# Designing a minibinder for a cyanobacterial XRE family regulator

The binder covered a largely basic patch on an XRE family transcriptional regulator from Cyanophyceae. Arginines and lysines from helices and a neighboring loop surrounded an exposed leucine, a glutamate and a few polar residues.

Target sequence: MNANDLKQDAPEITLESLIETSGKTQRELGIALGVTELTIRNWAKRRKIPRLDNAAALAAELGVSLKTLTRSLQIDVARVPDDTRYPSDD

Starting binder, 94 residues: SARLEFLALKKQGKKVAAASSPKIKKKLKVLDKHLDVFYNYAIAGDTKKAKAAAKKTEKAIDAVADVAPAEGDDSIDLQVYLDKILTFGNDLLQ

Folding the sequences together gives this model.
Amino acid sequence: MNANDLKQDAPEITLESLIETSGKTQRELGIALGVTELTIRNWAKRRKIPRLDNAAALAAELGVSLKTLTRSLQIDVARVPDDTRYPSDD
Amino acid sequence: SARLEFLALKKQGKKVAAASSPKIKKKLKVLDKHLDVFYNYAIAGDTKKAKAAAKKTEKAIDAVADVAPAEGDDSIDLQVYLDKILTFGNDLLQ
């Protein structure tokens, strides 16, 4: 029901591609998140993985879901369910 | 000025290289060479060649950054130096 179709149909996404699609430079993202440009580059080149707080801020800045951002870091999220037990306030 | 920032980068690079393992030293030497080429084209106003040299400089930064953690050279001083080169390159090409 889940996962397999998404995995096979989805093109590979990378943080580099998300940054390019966003129209923002790595320098601009560094300023927005309060990290160095090199820090952004290290994430984009998959040398380092952002801590969760930075990942959330990065996803927001790029205009993508945290799930999409996590996929762009080459972390398999196909088995992560949509959670209905803990809805957003409002 | 651009010249003063460049000279500061050269001085900082020597300090970082002196503190680095032989493998990182070798990669920093390549980076330093590309930084020189980039700077010379940029101040000469050769935007096309400066952009090409900037890409090679970025690749040389990546070559250092790819191996620095495994060599135990992922120091704050090294990270600061690499970041300053990226920022300098972006600023000078503006």
């Amino acid at each position: 029901m889940n996962a397999n179709d998404l995995k096979q149909d989805a093109p590979e996404i990378t943080l580099e591609s998300l940054i390019e699609t966003s129209g923002k430079t790595q320098r601009e993202l560094g300023i927005a998140l309060g990290v160095t440009e090199l820090t952004i580059r290290n994430w984009a080149k998959r040398r380092k993985i952002p801590r969760l707080d930075n990942a959330a801020a990065l996803a927001a800045e790029l205009g993508v879901s945290l799930k999409t951002l996590t996929r762009s870091l080459q972390i398999d999220v196909a088995r992560v369910p949509d959670d209905t037990r803990y809805p957003s306030d409002d | 000025s651009a010249r003063l920032e460049f000279l500061a980068l050269k001085k900082q690079g020597k300090k970082v290289a002196a503190a680095s393992s032989p493998k990182i030293k070798k990669k920093l030497k390549v980076l330093d060479k590309h930084l020189d080429v980039f700077y010379n084209y940029a101040i000469a106003g050769d935007t096309k060649k400066a952009k090409a040299a900037a890409k090679k400089t970025e690749k040389a930064i990546d070559a250092v950054a790819d191996v620095a953690p495994a060599e135990g050279d992922d120091s704050i001083d090294l990270q600061v130096y690499l970041d300053k080169i990226l920022t300098f390159g972006n600023d000078l090409l503006q």

Binder helix 3 faced target R41, K45 and R47, while helix 4 ran across target L38 and E37 toward R27. All structures and outcomes here were computed, and no affinity was measured. Every mutation was made in the binder, on the best design at that point, called the parent sequence.

## 1. D62S and Q94F

Against the parent sequence, the D62S/Q94F variant was predicted to lose heavily on affinity. In helix 3, D62 had formed salt bridges with target R41, K45 and R47, while the terminal Q94 only grazed R27. The variant could not be placed reliably on the target. Losing the charge was a plausible cause, but the two effects were not separated.

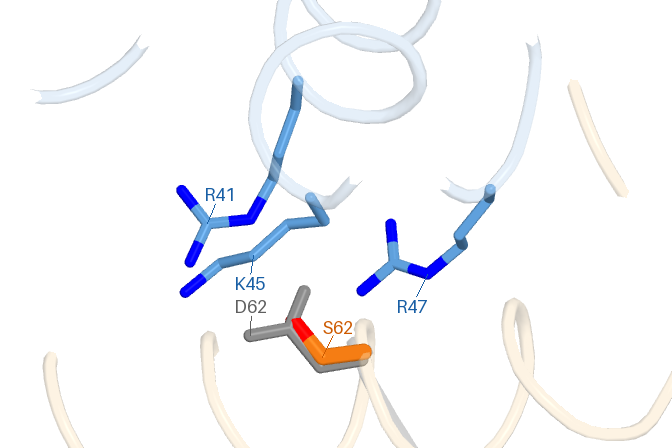
D62S by target R41, K45 and R47, overlaid on the parent's pose, with the old side chain gray, the new orange and target residues blue. Each close-up shows one of several predicted models, with close polar atoms joined by dashes; the text counts only contacts that most of the models share.

## 2. A65Y and L86Q

In the calculations, A65Y with L86Q appeared to compromise binding severely. A65 in helix 3 had rested against target R47, and L86 in helix 4 against E37 and L38. No dependable complex emerged. Tyrosine may have crowded the first site, or glutamine weakened hydrophobic packing at the second.

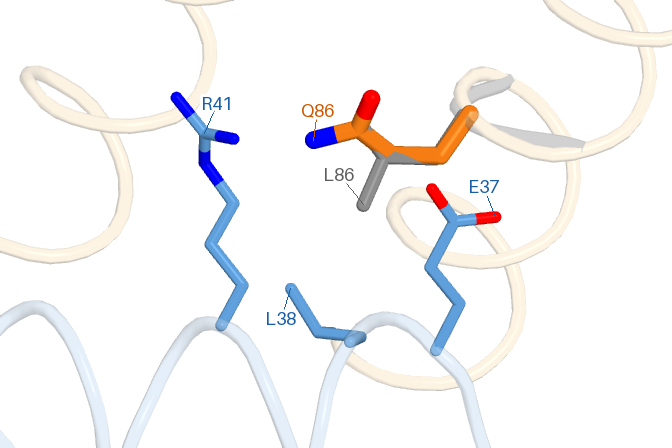
L86Q by target E37, L38 and R41, overlaid on the parent's pose.

## 3. L82M and L86N

Modeling suggested that, with L82M and L86N, the binder lost much of its affinity. Both helix 4 leucines had touched target L38, and the variant's position was uncertain. A flexible methionine and a short, polar asparagine may have covered L38 less well, though neither could be blamed individually.

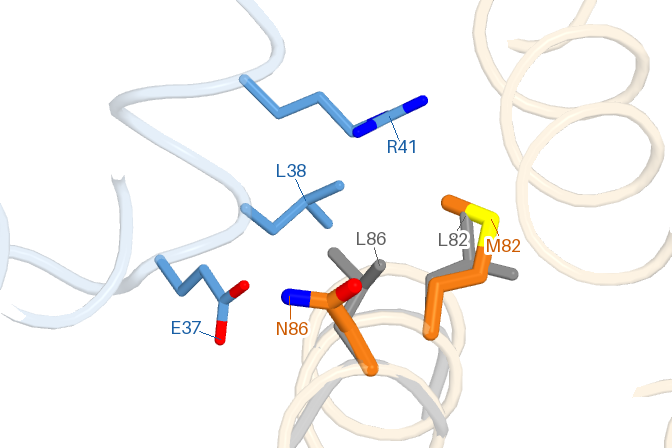
L86N and L82M by target E37, L38 and R41, overlaid on the parent's pose.

## 4. A65W and N90E

With A65W and N90E present, the binder's hold was expected to loosen greatly. A65 had met target R47, and N90 in helix 4 had hydrogen-bonded to E37. The new arrangement was unresolved, so excess bulk at 65 and an unsuitable side chain at 90 both remained possible explanations.

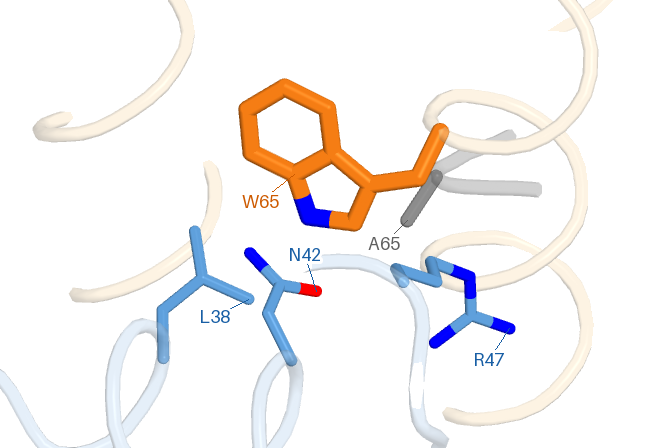
A65W with target L38, N42 and R47.

## 5. A65S

The A65S variant fell behind the parent sequence on predicted affinity. Serine added just a hydroxyl to the methyl group that had touched target R47, yet the binding mode became uncertain. Together with the aromatic variants, this suggested a site suited to something small and nonpolar.

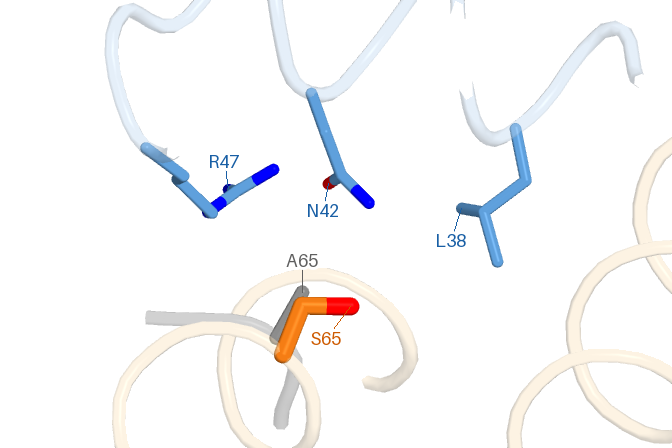
A65S with target L38, N42 and R47.

## 6. D62Y and D66E

D62Y with D66E appeared to damage modeled binding badly. D62 had paired with target R41, K45 and R47, and D66, one turn along, with R47. No trustworthy structure resulted. Glutamate kept the charge at 66, making the neutral, bulky tyrosine the likelier culprit, though this was unproven.

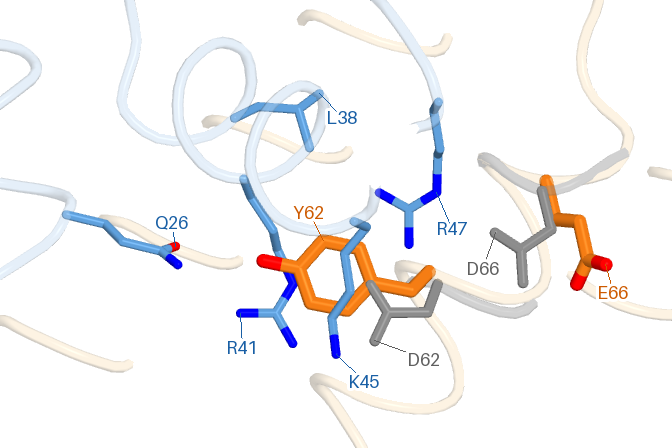
D62Y and D66E by target Q26, L38, R41, K45 and R47, overlaid on the parent's pose.

## 7. D62G

Modeling indicated that D62G cost the binder a great deal of affinity. Glycine removed the carboxylate from the target's R41, K45 and R47 cluster, leaving no reliable placement. It may also have weakened the helix, but lost charge was the feature common to all three replacements of D62.

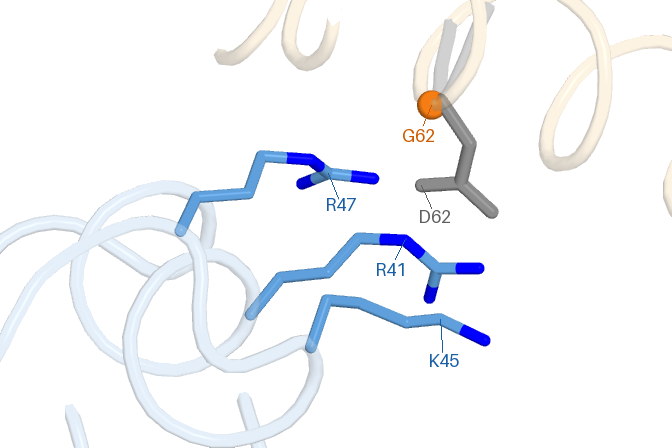
D62G by target R41, K45 and R47, overlaid on the parent's pose.

## 8. L86F

Given L86F, the binder's grip was predicted to loosen. Leucine had fitted against target E37 and L38, whereas the phenylalanine variant had no well-defined fit. Since the ring is also hydrophobic, shape probably mattered here as well as nonpolar character.

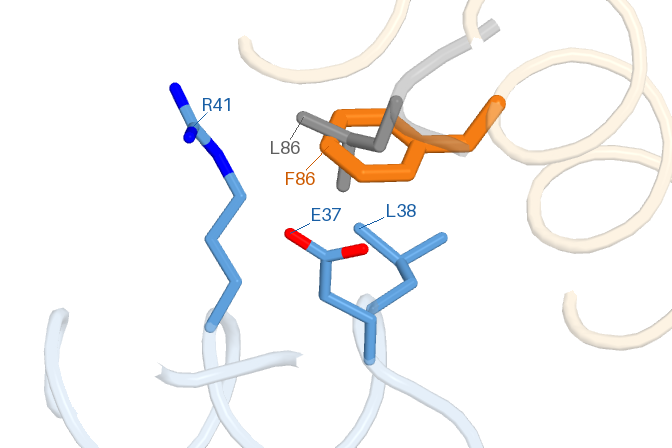
L86F with target E37, L38 and R41.

## 9. Q94W

Against the parent sequence, the Q94W variant lost on computed affinity. The terminal glutamine had only brushed target R27, but with tryptophan the complex became uncertain. That faint contact did not explain the loss.

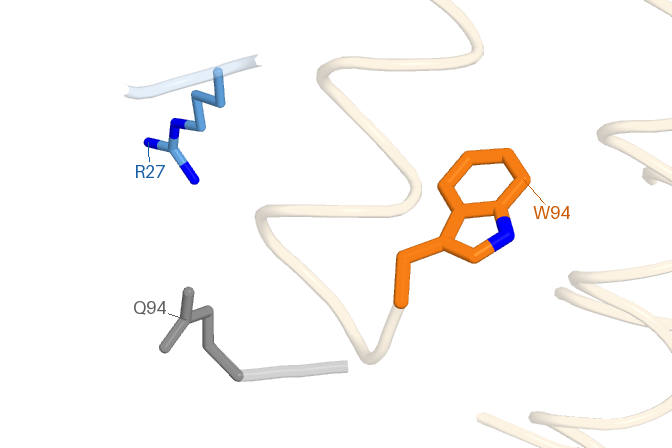
Q94W by target R27, overlaid on the parent's pose.

## 10. D91N

D91N appeared to be roughly neutral for predicted binding. In helix 4, a salt bridge to target R27 became a hydrogen bond, suggesting that a similarly sized polar group could stand in for the acid. The mutation was not kept, so the starting design remained the parent sequence.

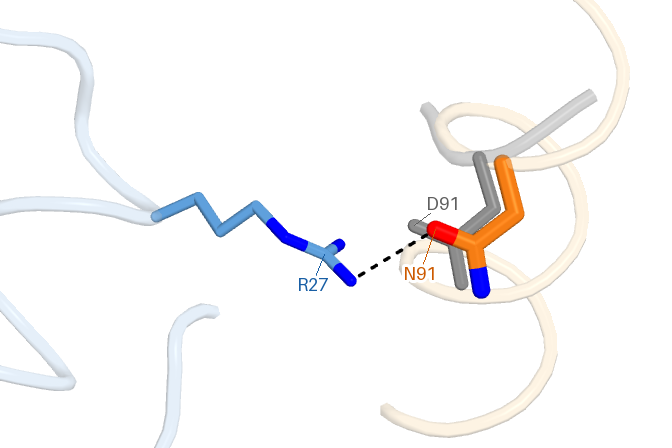
D91N with target R27.

## 11. Q79E and T87S

Modeling suggested that the binder gained affinity with Q79E and T87S, and both were carried forward. In helix 4, E79 kept glutamine's contact with target L38 but exchanged a hydrogen bond to N42 for a salt bridge to K48. The binder's loop residue D74 lost its own bridge to K48. S87 grazed target R27 and E37, where threonine had grazed only E37. A helix may have anchored K48 better than a loop, but neither mutation was tested alone.

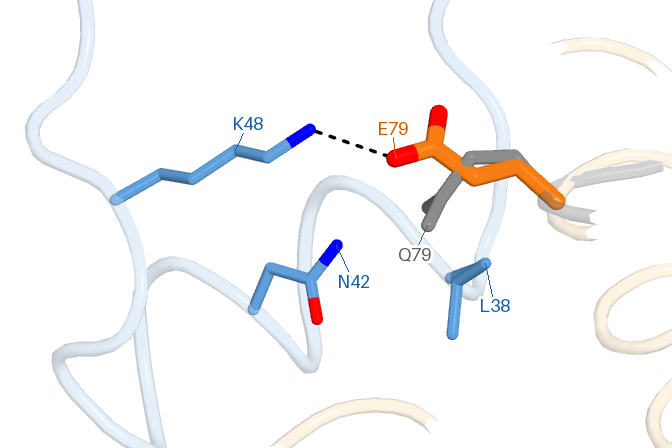
Q79E with target L38, N42 and K48.

## 12. N90D

With N90D present, the binder's hold was expected to tighten, and the mutation was retained. Aspartate still lay against target R27, but the hydrogen bond to E37 gave way to a close approach of like charges. General attraction to the basic surface may have outweighed that repulsion, though the contacts alone did not account for the gain.

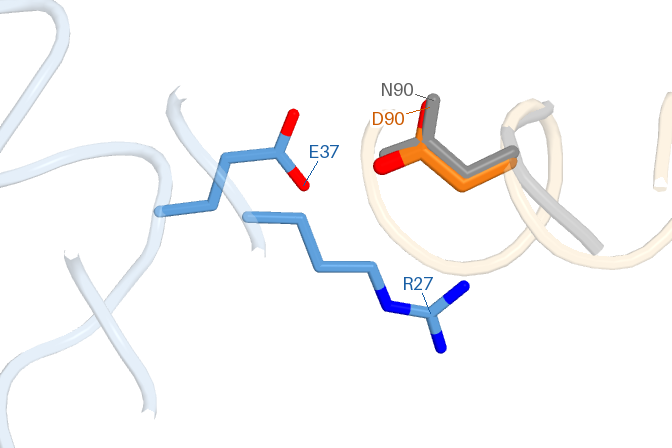
N90D with target R27 and E37.

## 13. A70D and D83L

The A70D/D83L variant fell far behind the parent sequence on predicted affinity. A70 in helix 3 had scarcely reached target K48. D83 in helix 4 had touched T36 and L38 and hydrogen-bonded to the backbone of E37 and L38. No credible complex emerged. Leucine cannot make those side-chain hydrogen bonds, a likely cause, although A70D could have contributed.

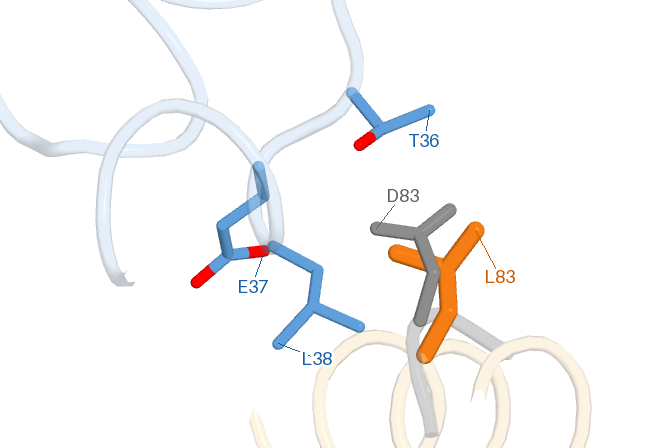
D83L with target T36, E37 and L38.

## 14. I76A

In the calculations, I76A appeared to boost binding, and it joined the parent sequence. Neither residue at this helix 4 position made steady contact with the target, and binder D62 actually lost its packing against R47. The contacts left the gain unexplained.

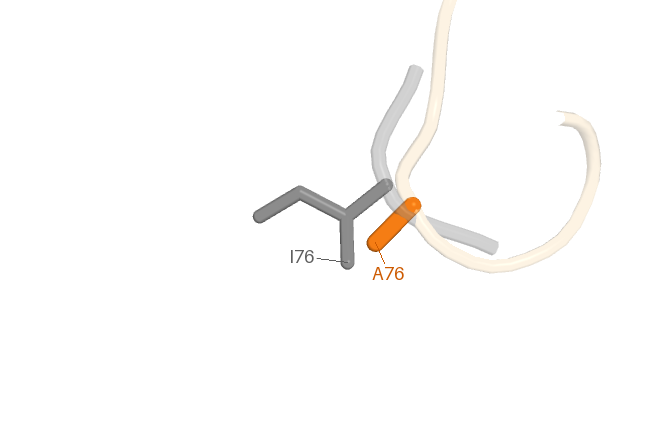
I76A, with no target residue close enough to draw.

## 15. D91G

Modeling suggested that, with D91G, the binder's affinity dropped sharply. The salt bridge to target R27 dwindled to a glancing contact. Since asparagine had been tolerated in an earlier parent sequence, the likely problem was losing a polar partner for R27 altogether, perhaps compounded by glycine loosening the helix.

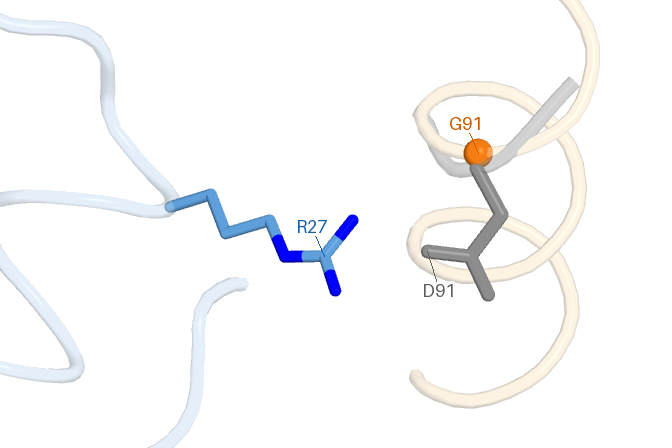
D91G with target R27.

## 16. P69L and K84R

With P69L and K84R together, the binder's hold was predicted to tighten, and both were kept. In helix 3, L69 leaned against target R47, which proline had not steadily reached. Position 84 in helix 4 had no lasting target contact before or after, while binder D90 gained a salt bridge to R27. Leucine can cover arginine's aliphatic stem and suits a helix better than proline, but its share of the gain was not isolated.

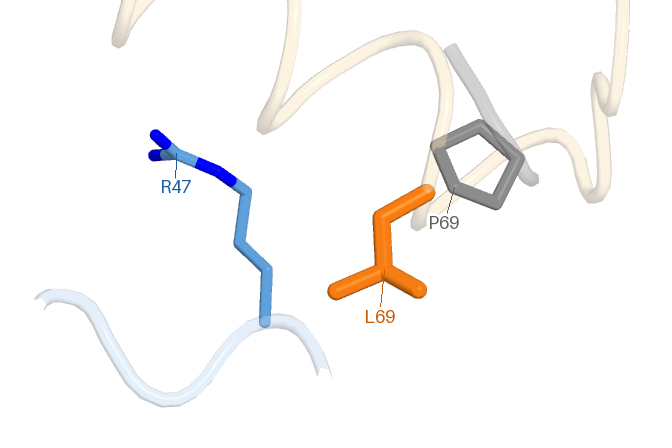
P69L with target R47.

## What the target wanted

The best design carried P69L, I76A, Q79E, K84R, T87S and N90D. It had a confidently modeled interface and far better predicted binding than the start.

Final binder: SARLEFLALKKQGKKVAAASSPKIKKKLKVLDKHLDVFYNYAIAGDTKKAKAAAKKTEKAIDAVADVALAEGDDSADLEVYLDRILSFGDDLLQ

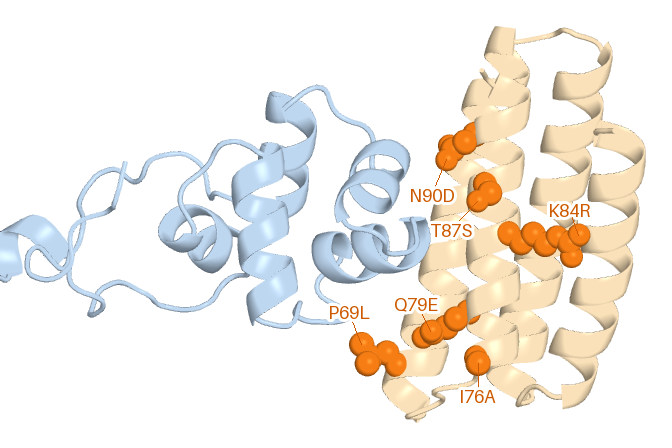
The final complex, with the target pale blue, the binder pale orange and side chains differing from the start as orange spheres.

The predictions favored acids facing the target's basic residues: binder D62 at R41, K45 and R47, D66 at R47, E79 at K48, and D90 and D91 at R27. Position 91 also tolerated asparagine. Binder D83 supplied hydrogen bonds to the target backbone at E37 and L38.

Among these polar contacts, the favored design had closely fitting nonpolar side chains: binder L82 and L86 over target L38, and A65 and L69 against R47. The single mutations argued against glycine at 62 or 91, serine at 65, phenylalanine at 86 and tryptophan at 94. Paired mutations gave less certain warnings against aromatics at 65, polar residues at 86 and leucine at 83.